# Recognizing an acidic patch on HCH_02618

One glutamate on the bacterial UPF0260 protein HCH_02618 meets the starting binder in two ways: its backbone hydrogen-bonds to a strand, while its side chain pairs with an arginine on a helix. The surrounding site offers more acids, several aliphatic side chains and a loop bearing a histidine.

Target sequence: MTEARWWEQPLDRLSHAQWESLCDGCGKCCLHKLQDEDSDELYFTAVACRYLDAERVQCSCYTARASKNPDCLIISPENLPKISDWLPKTCAYRLRFENQTLPAWHPLISGGPRSVEAAGQSVRHRTISEDDIDPDDWEELILIDMI

Starting minibinder: QARERAPYAIHLVETPDGQLVLRFYRVDRERRRITRKFLEGITESLELRLNASIPEARRALRASVALARRARREGMSWETFKREARAIVRRLLQ

This is the structural model for those sequences.
């Protein structure tokens, strides 16, 4: 472990605890996405996985997420090269995979999680459960300000 | 026929001061992008403040989605859409 900026190490050198701490807690990866048929562009929607605790912005079944939601995008060092393009552009895993610095609002930089909300990067209070919305209506819930 | 797909985006947002709002955007769907250019496709917008709990706000969001689907199906004018959206919010106060 380095003392000051361990997250700038190559990703394959991070401990499991460091890997888990790299997540900014934004919640965007729990949102359903739509892909435009013509351009292949991805759009995040406000429709969230039913297991997202929308108040805490945490998976309610984190350790069992693969069994509870087979479509869950679990980010690992092994699969990151294959999935990076599906991650939010602000995702710390994507940024570090691309050798970019973390933004100033990241909790590792700011010292706490409230900076994520202050920067408008949290899904907190912006979501509705996939159980409450017909899939035919997801287009109405595209988040134009989330990358 | 022009596509009857929803040309709307409906956001539930909490402002920095803790105020819940619903934002309605009418979007030119020919752009079909969620990039910076998506904002250039916005032709109309409406913002409504909610004096509501989070569960109530989510119910209002769900009702607004149903309204948008009806508006698309019926060819509702933007003025009528705004009136109906305000009625949804007004009902939250009861």
């Amino acid at each position: 472990m380095t003392e000051a900026r361990w997250w700038e190490q190559p990703l394959d050198r991070l401990s499991h605890a460091q890997w888990e701490s790299l997540c900014d807690g934004c919640g965007k990866c729990c949102l359903h996405k739509l892909q435009d048929e013509d351009s292949d562009e991805l759009y995040f929607t406000a429709v969230a996985c039913r297991y997202l605790d929308a108040e805490r912005v945490q998976c309610s079944c984190y350790t069992a997420r693969a069994s509870k939601n087979p479509d869950c995008l679990i980010i690992s060092p092994e699969n990151l090269p294959k999935i990076s393009d599906w991650l939010p552009k602000t995702c710390a895993y994507r940024l570090r995979f691309e050798n970019q610095t973390l933004p100033a609002w990241h909790p590792l930089i700011s010292g706490g999680p409230r900076s994520v909300e202050a920067a408008g990067q949290s899904v907190r209070h912006r979501t509705i459960s996939e159980d409450d919305i017909d899939p035919d209506d997801w287009e109405e819930l595209i988040l134009i300000d989330m990358i | 026929q022009a596509r009857e797909r929803a040309p709307y985006a409906i956001h539930l947002v909490e402002t920095p001061d803790g105020q819940l709002v619903l934002r309605f955007y009418r979007v030119d769907r020919e752009r079909r992008r969620i990039t910076r250019k998506f904002l250039e496709g916005i032709t109309e917008s409406l913002e409504l403040r909610l004096n509501a709990s989070i569960p109530e706000a989510r119910r209002a969001l769900r009702a607004s989605v149903a309204l948008a689907r009806r508006a698309r199906r019926e060819g509702m004018s933007w003025e009528t859409f705004k009136r109906e959206a305000r009625a949804i919010v007004r009902r939250l106060l009861q």

All structures and effects described here are computed predictions, plausible but untested by experiment. Each step edits the template, meaning the best design so far. The binder has 94 residues, so higher numbers always belong to the target.

## The first strand and its neighbours

Scored A9L, H11Q and I88T together. Predicted verdict: gain. On the binder's first strand, Leu9 rests against target Glu140, which alanine only grazes. Gln11 keeps the histidine's contact with Leu143 and its hydrogen bond to the Ile144 backbone, but gives up the bond to Ile142. Position 88, on the third helix, has no lasting target contact in either form. Fuller packing by leucine may explain the gain, although no edit is isolated. All three enter the template.

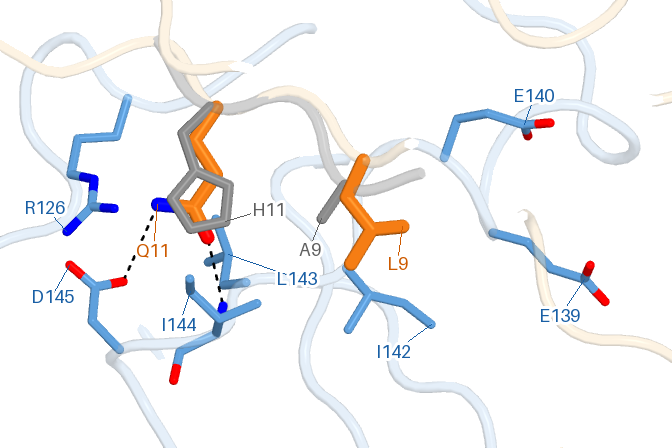
H11Q and A9L near target Glu140, Leu143 and Ile144, with old side chains in gray, new ones in orange and target residues in blue. The close-ups each come from a single predicted structure, whose polar contacts are dashed; some don't hold up in repeat predictions, and the text doesn't count them.

After Q11R and I42M, the predicted affinity for the target is far lower. In the template, binder Gln11 bonds to the Ile144 backbone, and Ile42, in a binder loop, leans on the same residue. The variant cannot be placed reliably, so its contacts are unknown. A long, charged arginine may suit this aliphatic stretch poorly, but the methionine could share the blame. Neither edit is kept.

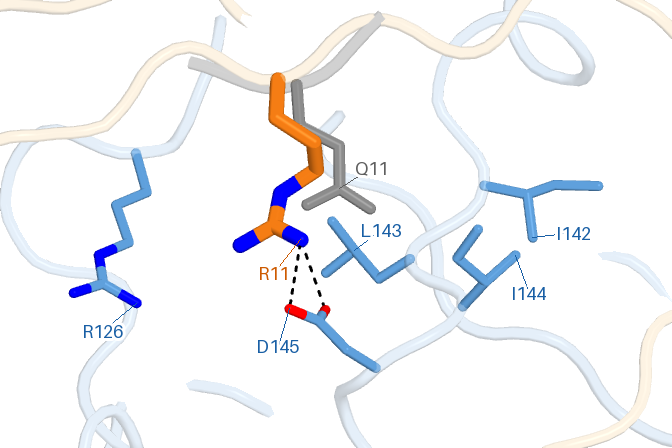
Q11R beside target Arg126, Leu143, Ile144 and Asp145.

## The second helix and the flanking loops

Note on V65N and R69I: modelled binding goes down sharply. On the template's second helix, Val65 lies against Asp137 and Leu141, while Arg69 forms salt bridges with Asp134 and Asp137. The edits put a polar amide at a hydrophobic contact and a hydrocarbon opposite the acids. Either mismatch could be costly, though this is inference, since no trustworthy arrangement of the complex emerges. The template stands.

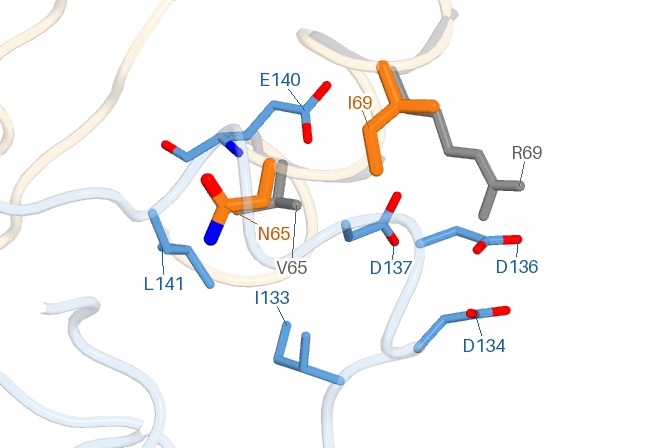
R69I and V65N, overlaid on the template's pose, near target Asp134, Asp137 and Leu141.

The Y25L and T35R variant is predicted to bind about as well as the template. On the binder's second strand, leucine touches Ile144 as tyrosine does, suggesting that the ring is dispensable. At binder loop position 35, a backbone hydrogen bond to target Tyr43 gives way to one with target Glu41. Binder Gln11 also lets go of Leu143 and Ile144. The rearrangement brings no net benefit and is not carried forward.

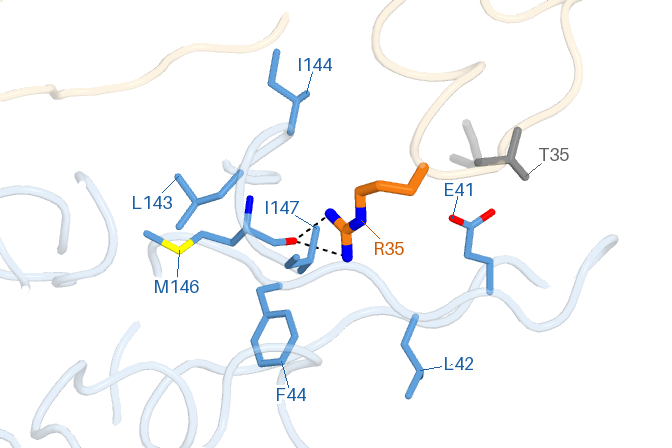
T35R with target Glu41, Leu42, Phe44 and Ile144.

The complex between the target and the R5K and A68R variant is expected to hold far less tightly than the template's. Binder Arg5, in the opening loop, pairs with target Asp36, whereas the shorter lysine finds no stable partner. On the second helix, Arg68 adds a salt bridge to Glu140, but binder Ala6 loses its contact with that glutamate. The bulky arginine may crowd the loop away, so an added ion pair need not mean a better interface. Both edits are dropped.

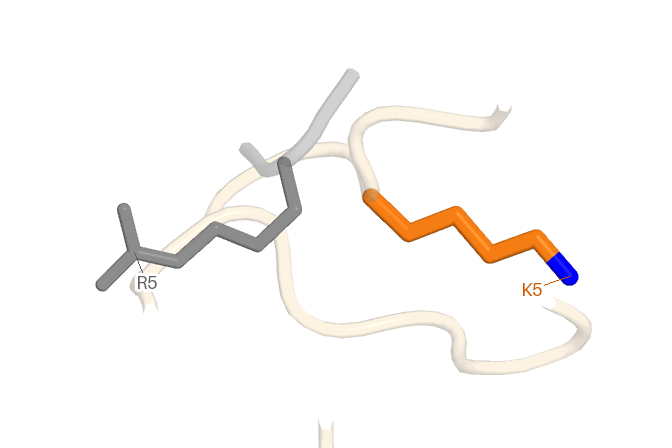
R5K, with the old binder overlaid on the new pose and no target residue near enough to draw.

## Along the strand, from Glu140 to His125

Scored Y8W, L9F and L39V. Predicted verdict: loss. Binder Phe9 lies against Ile142 and Ile144, leaving the Glu140 contact that leucine makes. Its strand neighbour Trp8 stays at the fringe of the acidic patch, and position 39, on the first helix, only brushes Ile144 before and after. Binder Ile34 loses contact with Ile142, perhaps because phenylalanine competes for that surface. The template is unchanged.

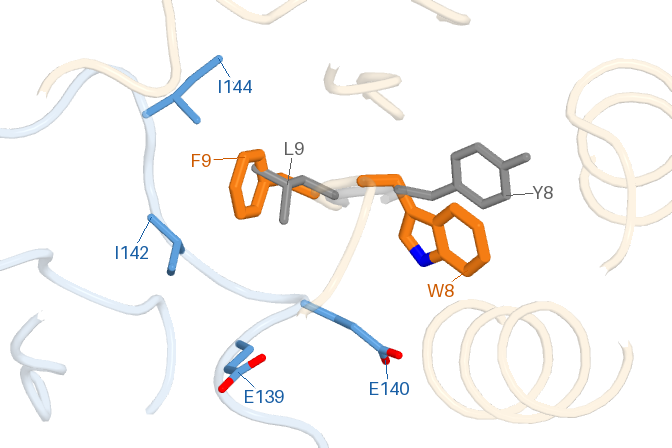
L9F and Y8W beside target Glu139, Glu140, Ile142 and Ile144.

After Q1R and A6N, the computed affinity is about the same. In the binder's opening loop, Ala6 touches Glu139 and Glu140, while asparagine engages only Glu140 and adds a hydrogen bond to it. The trade may simply balance. At the chain's tip, Gln1 skims target Glu37 and arginine finds no regular partner. Neither edit is retained.

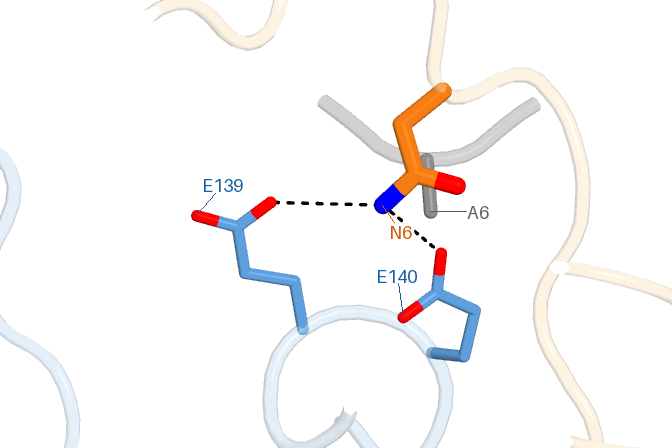
A6N next to target Glu139 and Glu140.

Note on L12Y and I54L: predicted binding goes down. Binder Leu12 hardly reaches His125 and Arg126, whereas tyrosine covers both and bonds to the Thr127 backbone. Binder position 54, on the second helix, touches His125 either way. Elsewhere, binder Gln11 loses its bond to Ile144, Ile34 leaves Ile142, and Glu14 comes near the like-charged Glu117. The larger ring may gain its local contacts at the expense of the overall fit. Both edits are set aside.

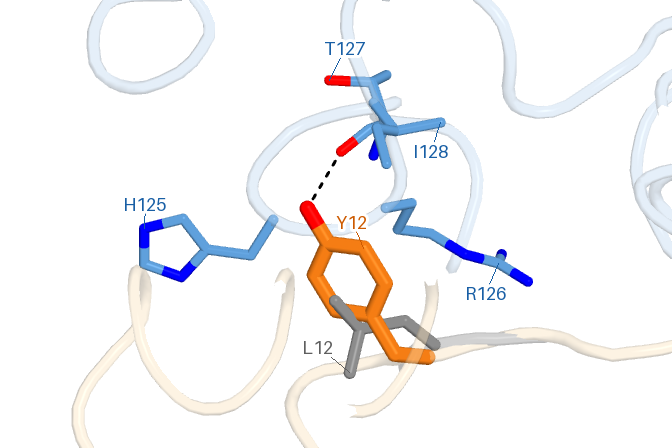
L12Y against target His125, Arg126, Thr127 and Ile128.

The R5L, L9M and R72K variant is modelled as a weaker binder than the template. Leucine cannot replace the salt bridge from binder Arg5 to target Asp36. Met9, like phenylalanine before it, trades Glu140 for Ile142 and Ile144. On the second helix, Lys72 still pairs with Glu139 but lacks arginine's links to Glu140 and the Asp136 backbone, consistent with a guanidinium group serving more partners than an amine. Any of these changes could contribute, and none is kept.

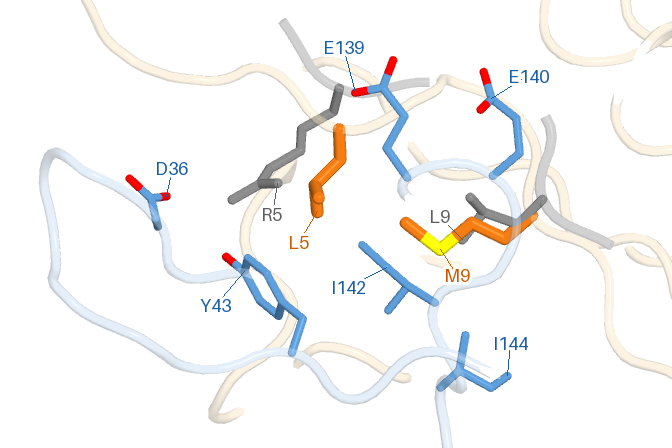
L9M and R5L with target Asp36, Glu140, Ile142 and Ile144.

## The target's Tyr43 patch and histidine loop

The complex with the V27L and I34L variant is predicted to hold about as tightly as the template's. Both positions lie in binder loops, and 27 has no persistent target contact with either side chain. Leu34 reproduces isoleucine's backbone hydrogen bond to target Tyr43 and its packing against that tyrosine and Ile142. The patch appears to accept either isomer, and the template stays as it is.

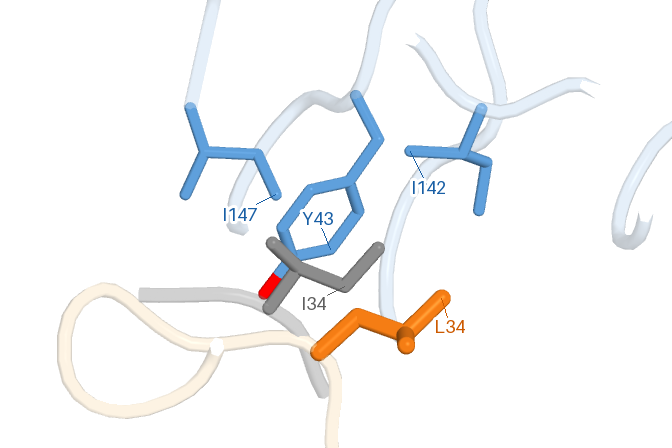
I34L beside target Tyr43, Ile142 and Ile147.

Scored V21A and I54Y. Predicted verdict: gain. Binder Tyr54 keeps isoleucine's contact with His125, reaches the target's own Ala54, and hydrogen-bonds to both backbone and side chain of Thr127. Binder Gln11 and Leu12 gain bonds to Arg126 and Leu20 meets His125, although Arg58 surrenders its bond to Thr127. A ring tipped with a hydroxyl plausibly suits this polar loop. Position 21, on the second strand, stays clear of the target, but an indirect effect cannot be excluded. Both edits join the template.

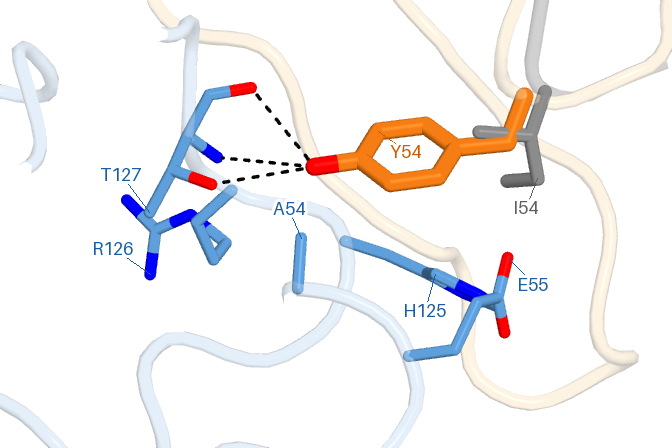
I54Y among target Ala54, His125, Arg126 and Thr127.

After I34H and Y54K, the expected affinity is far lower. Binder His34 holds neither target Tyr43 nor Ile142. Lys54 still touches His125, but loses the bonds to Thr127 and brings a positive charge near Arg124. The binder shifts on the target, and its Glu14 no longer bonds to His125. Lost hydrophobic packing and charge repulsion are both credible causes, and both edits are discarded.

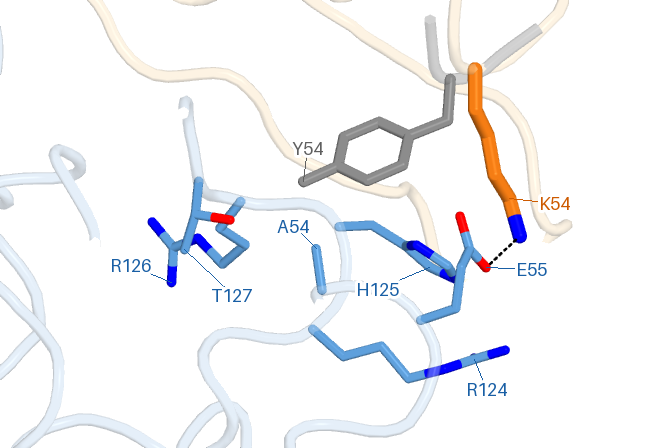
Y54K near target Arg124, His125 and Thr127.

Note on R58S and L61P: computed binding falls steeply. Binder position 58 is marginal to the interface with either side chain. Leu61, however, nestles against Ile128 and Leu141, while proline merely grazes Ile128. Proline also lacks the amide hydrogen that a helix relies on, so it may distort the second helix. Binder Leu12 and Glu14 lose their hold on the histidine loop as well. The template stands.

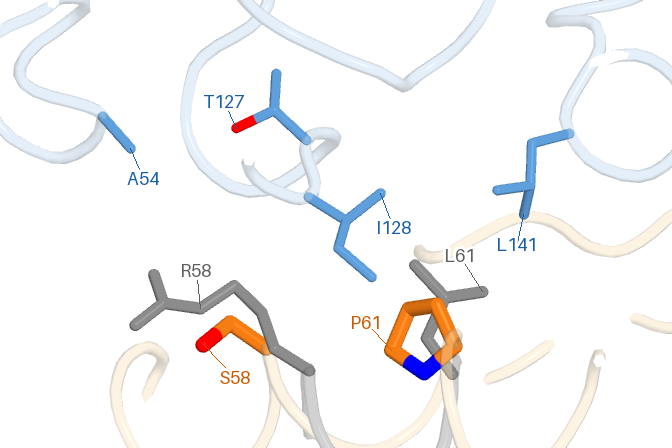
L61P and R58S with target Ala54, Thr127, Ile128 and Leu141.

The L12V and Y54S variant is much like the template in predicted binding. Binder Val12 keeps the backbone bond to Arg126 and moves its packing there from His125. Ser54 gives up Thr127 but hydrogen-bonds to target Glu55 and His125, while binder Arg58 gains a salt bridge to that glutamate. These gains seem to offset the losses, which include bonds from binder Gln11 and Glu14. A ring at 54 thus looks optional in this setting, but the edits are not adopted.

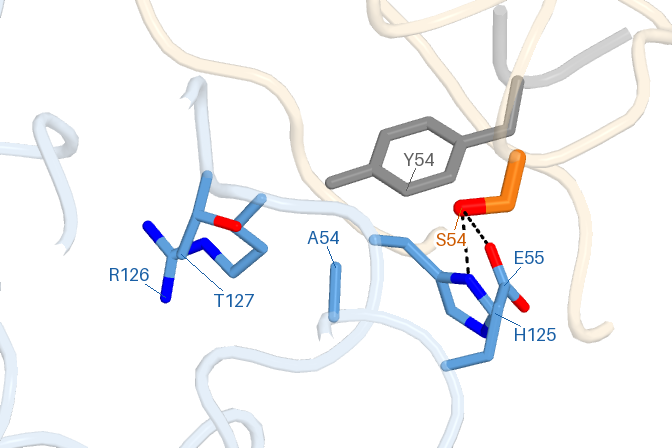
Y54S beside target Glu55, His125 and Thr127.

## The acidic rim

The complex with the A6S and R62K variant is predicted to hold more tightly than the template's. Binder Ser6 keeps alanine's contact with Glu140 and hydrogen-bonds to it, while also touching Glu139 and forming a backbone bond there. On the second helix, Lys62 settles against Asp132, which arginine only skims. Asparagine at 6 also bonds to Glu140 in an earlier, neutral step, so that bond alone is an unlikely explanation. Serine's compact fit, the lysine or both may be responsible, and both edits are kept.

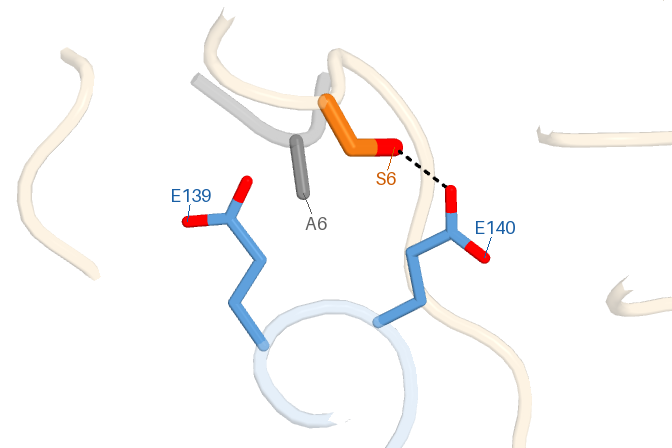
A6S next to target Glu139 and Glu140.

## What the target wants

The best design carries A6S, A9L, H11Q, V21A, I54Y, R62K and I88T. It is predicted to bind far better than the starting design, with a confidently modelled interface.

Final sequence: QARERSPYLIQLVETPDGQLALRFYRVDRERRRITRKFLEGITESLELRLNASYPEARRALKASVALARRARREGMSWETFKREARATVRRLLQ

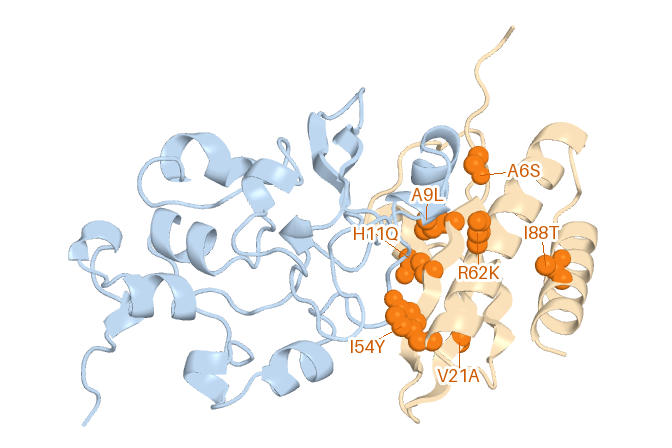
The final complex, with the target in pale blue, the binder in pale orange and side chains that differ from the start as orange spheres.

The predictions favor a binder anchored by backbone hydrogen bonds from its positions 10, 12 and 34 to target Glu140, Arg126 and Tyr43, respectively. Aliphatic side chains at binder 34, 61 and 65 cover the hydrophobic surface around Ile128, Leu141 and Ile142, while arginines at 69 and 72 meet Asp134, Asp137 and Glu140. Serine at 6 and leucine at 9 suit the surroundings of Glu140. The histidine loop takes hydrogen bonds from binder Gln11, Glu14 and a hydroxyl at 54, preferably left as tyrosine, though serine does as well alongside Val12.

The same predictions disfavor proline at binder 61, polar replacements at 34 and 65, positive charge at 11, 54 or 68, bulkier residues at 9 and 12, and removal of the arginines at 5, 69 and 72. Each of these edits is tested in company with others, so the cautions apply most firmly to the combinations described.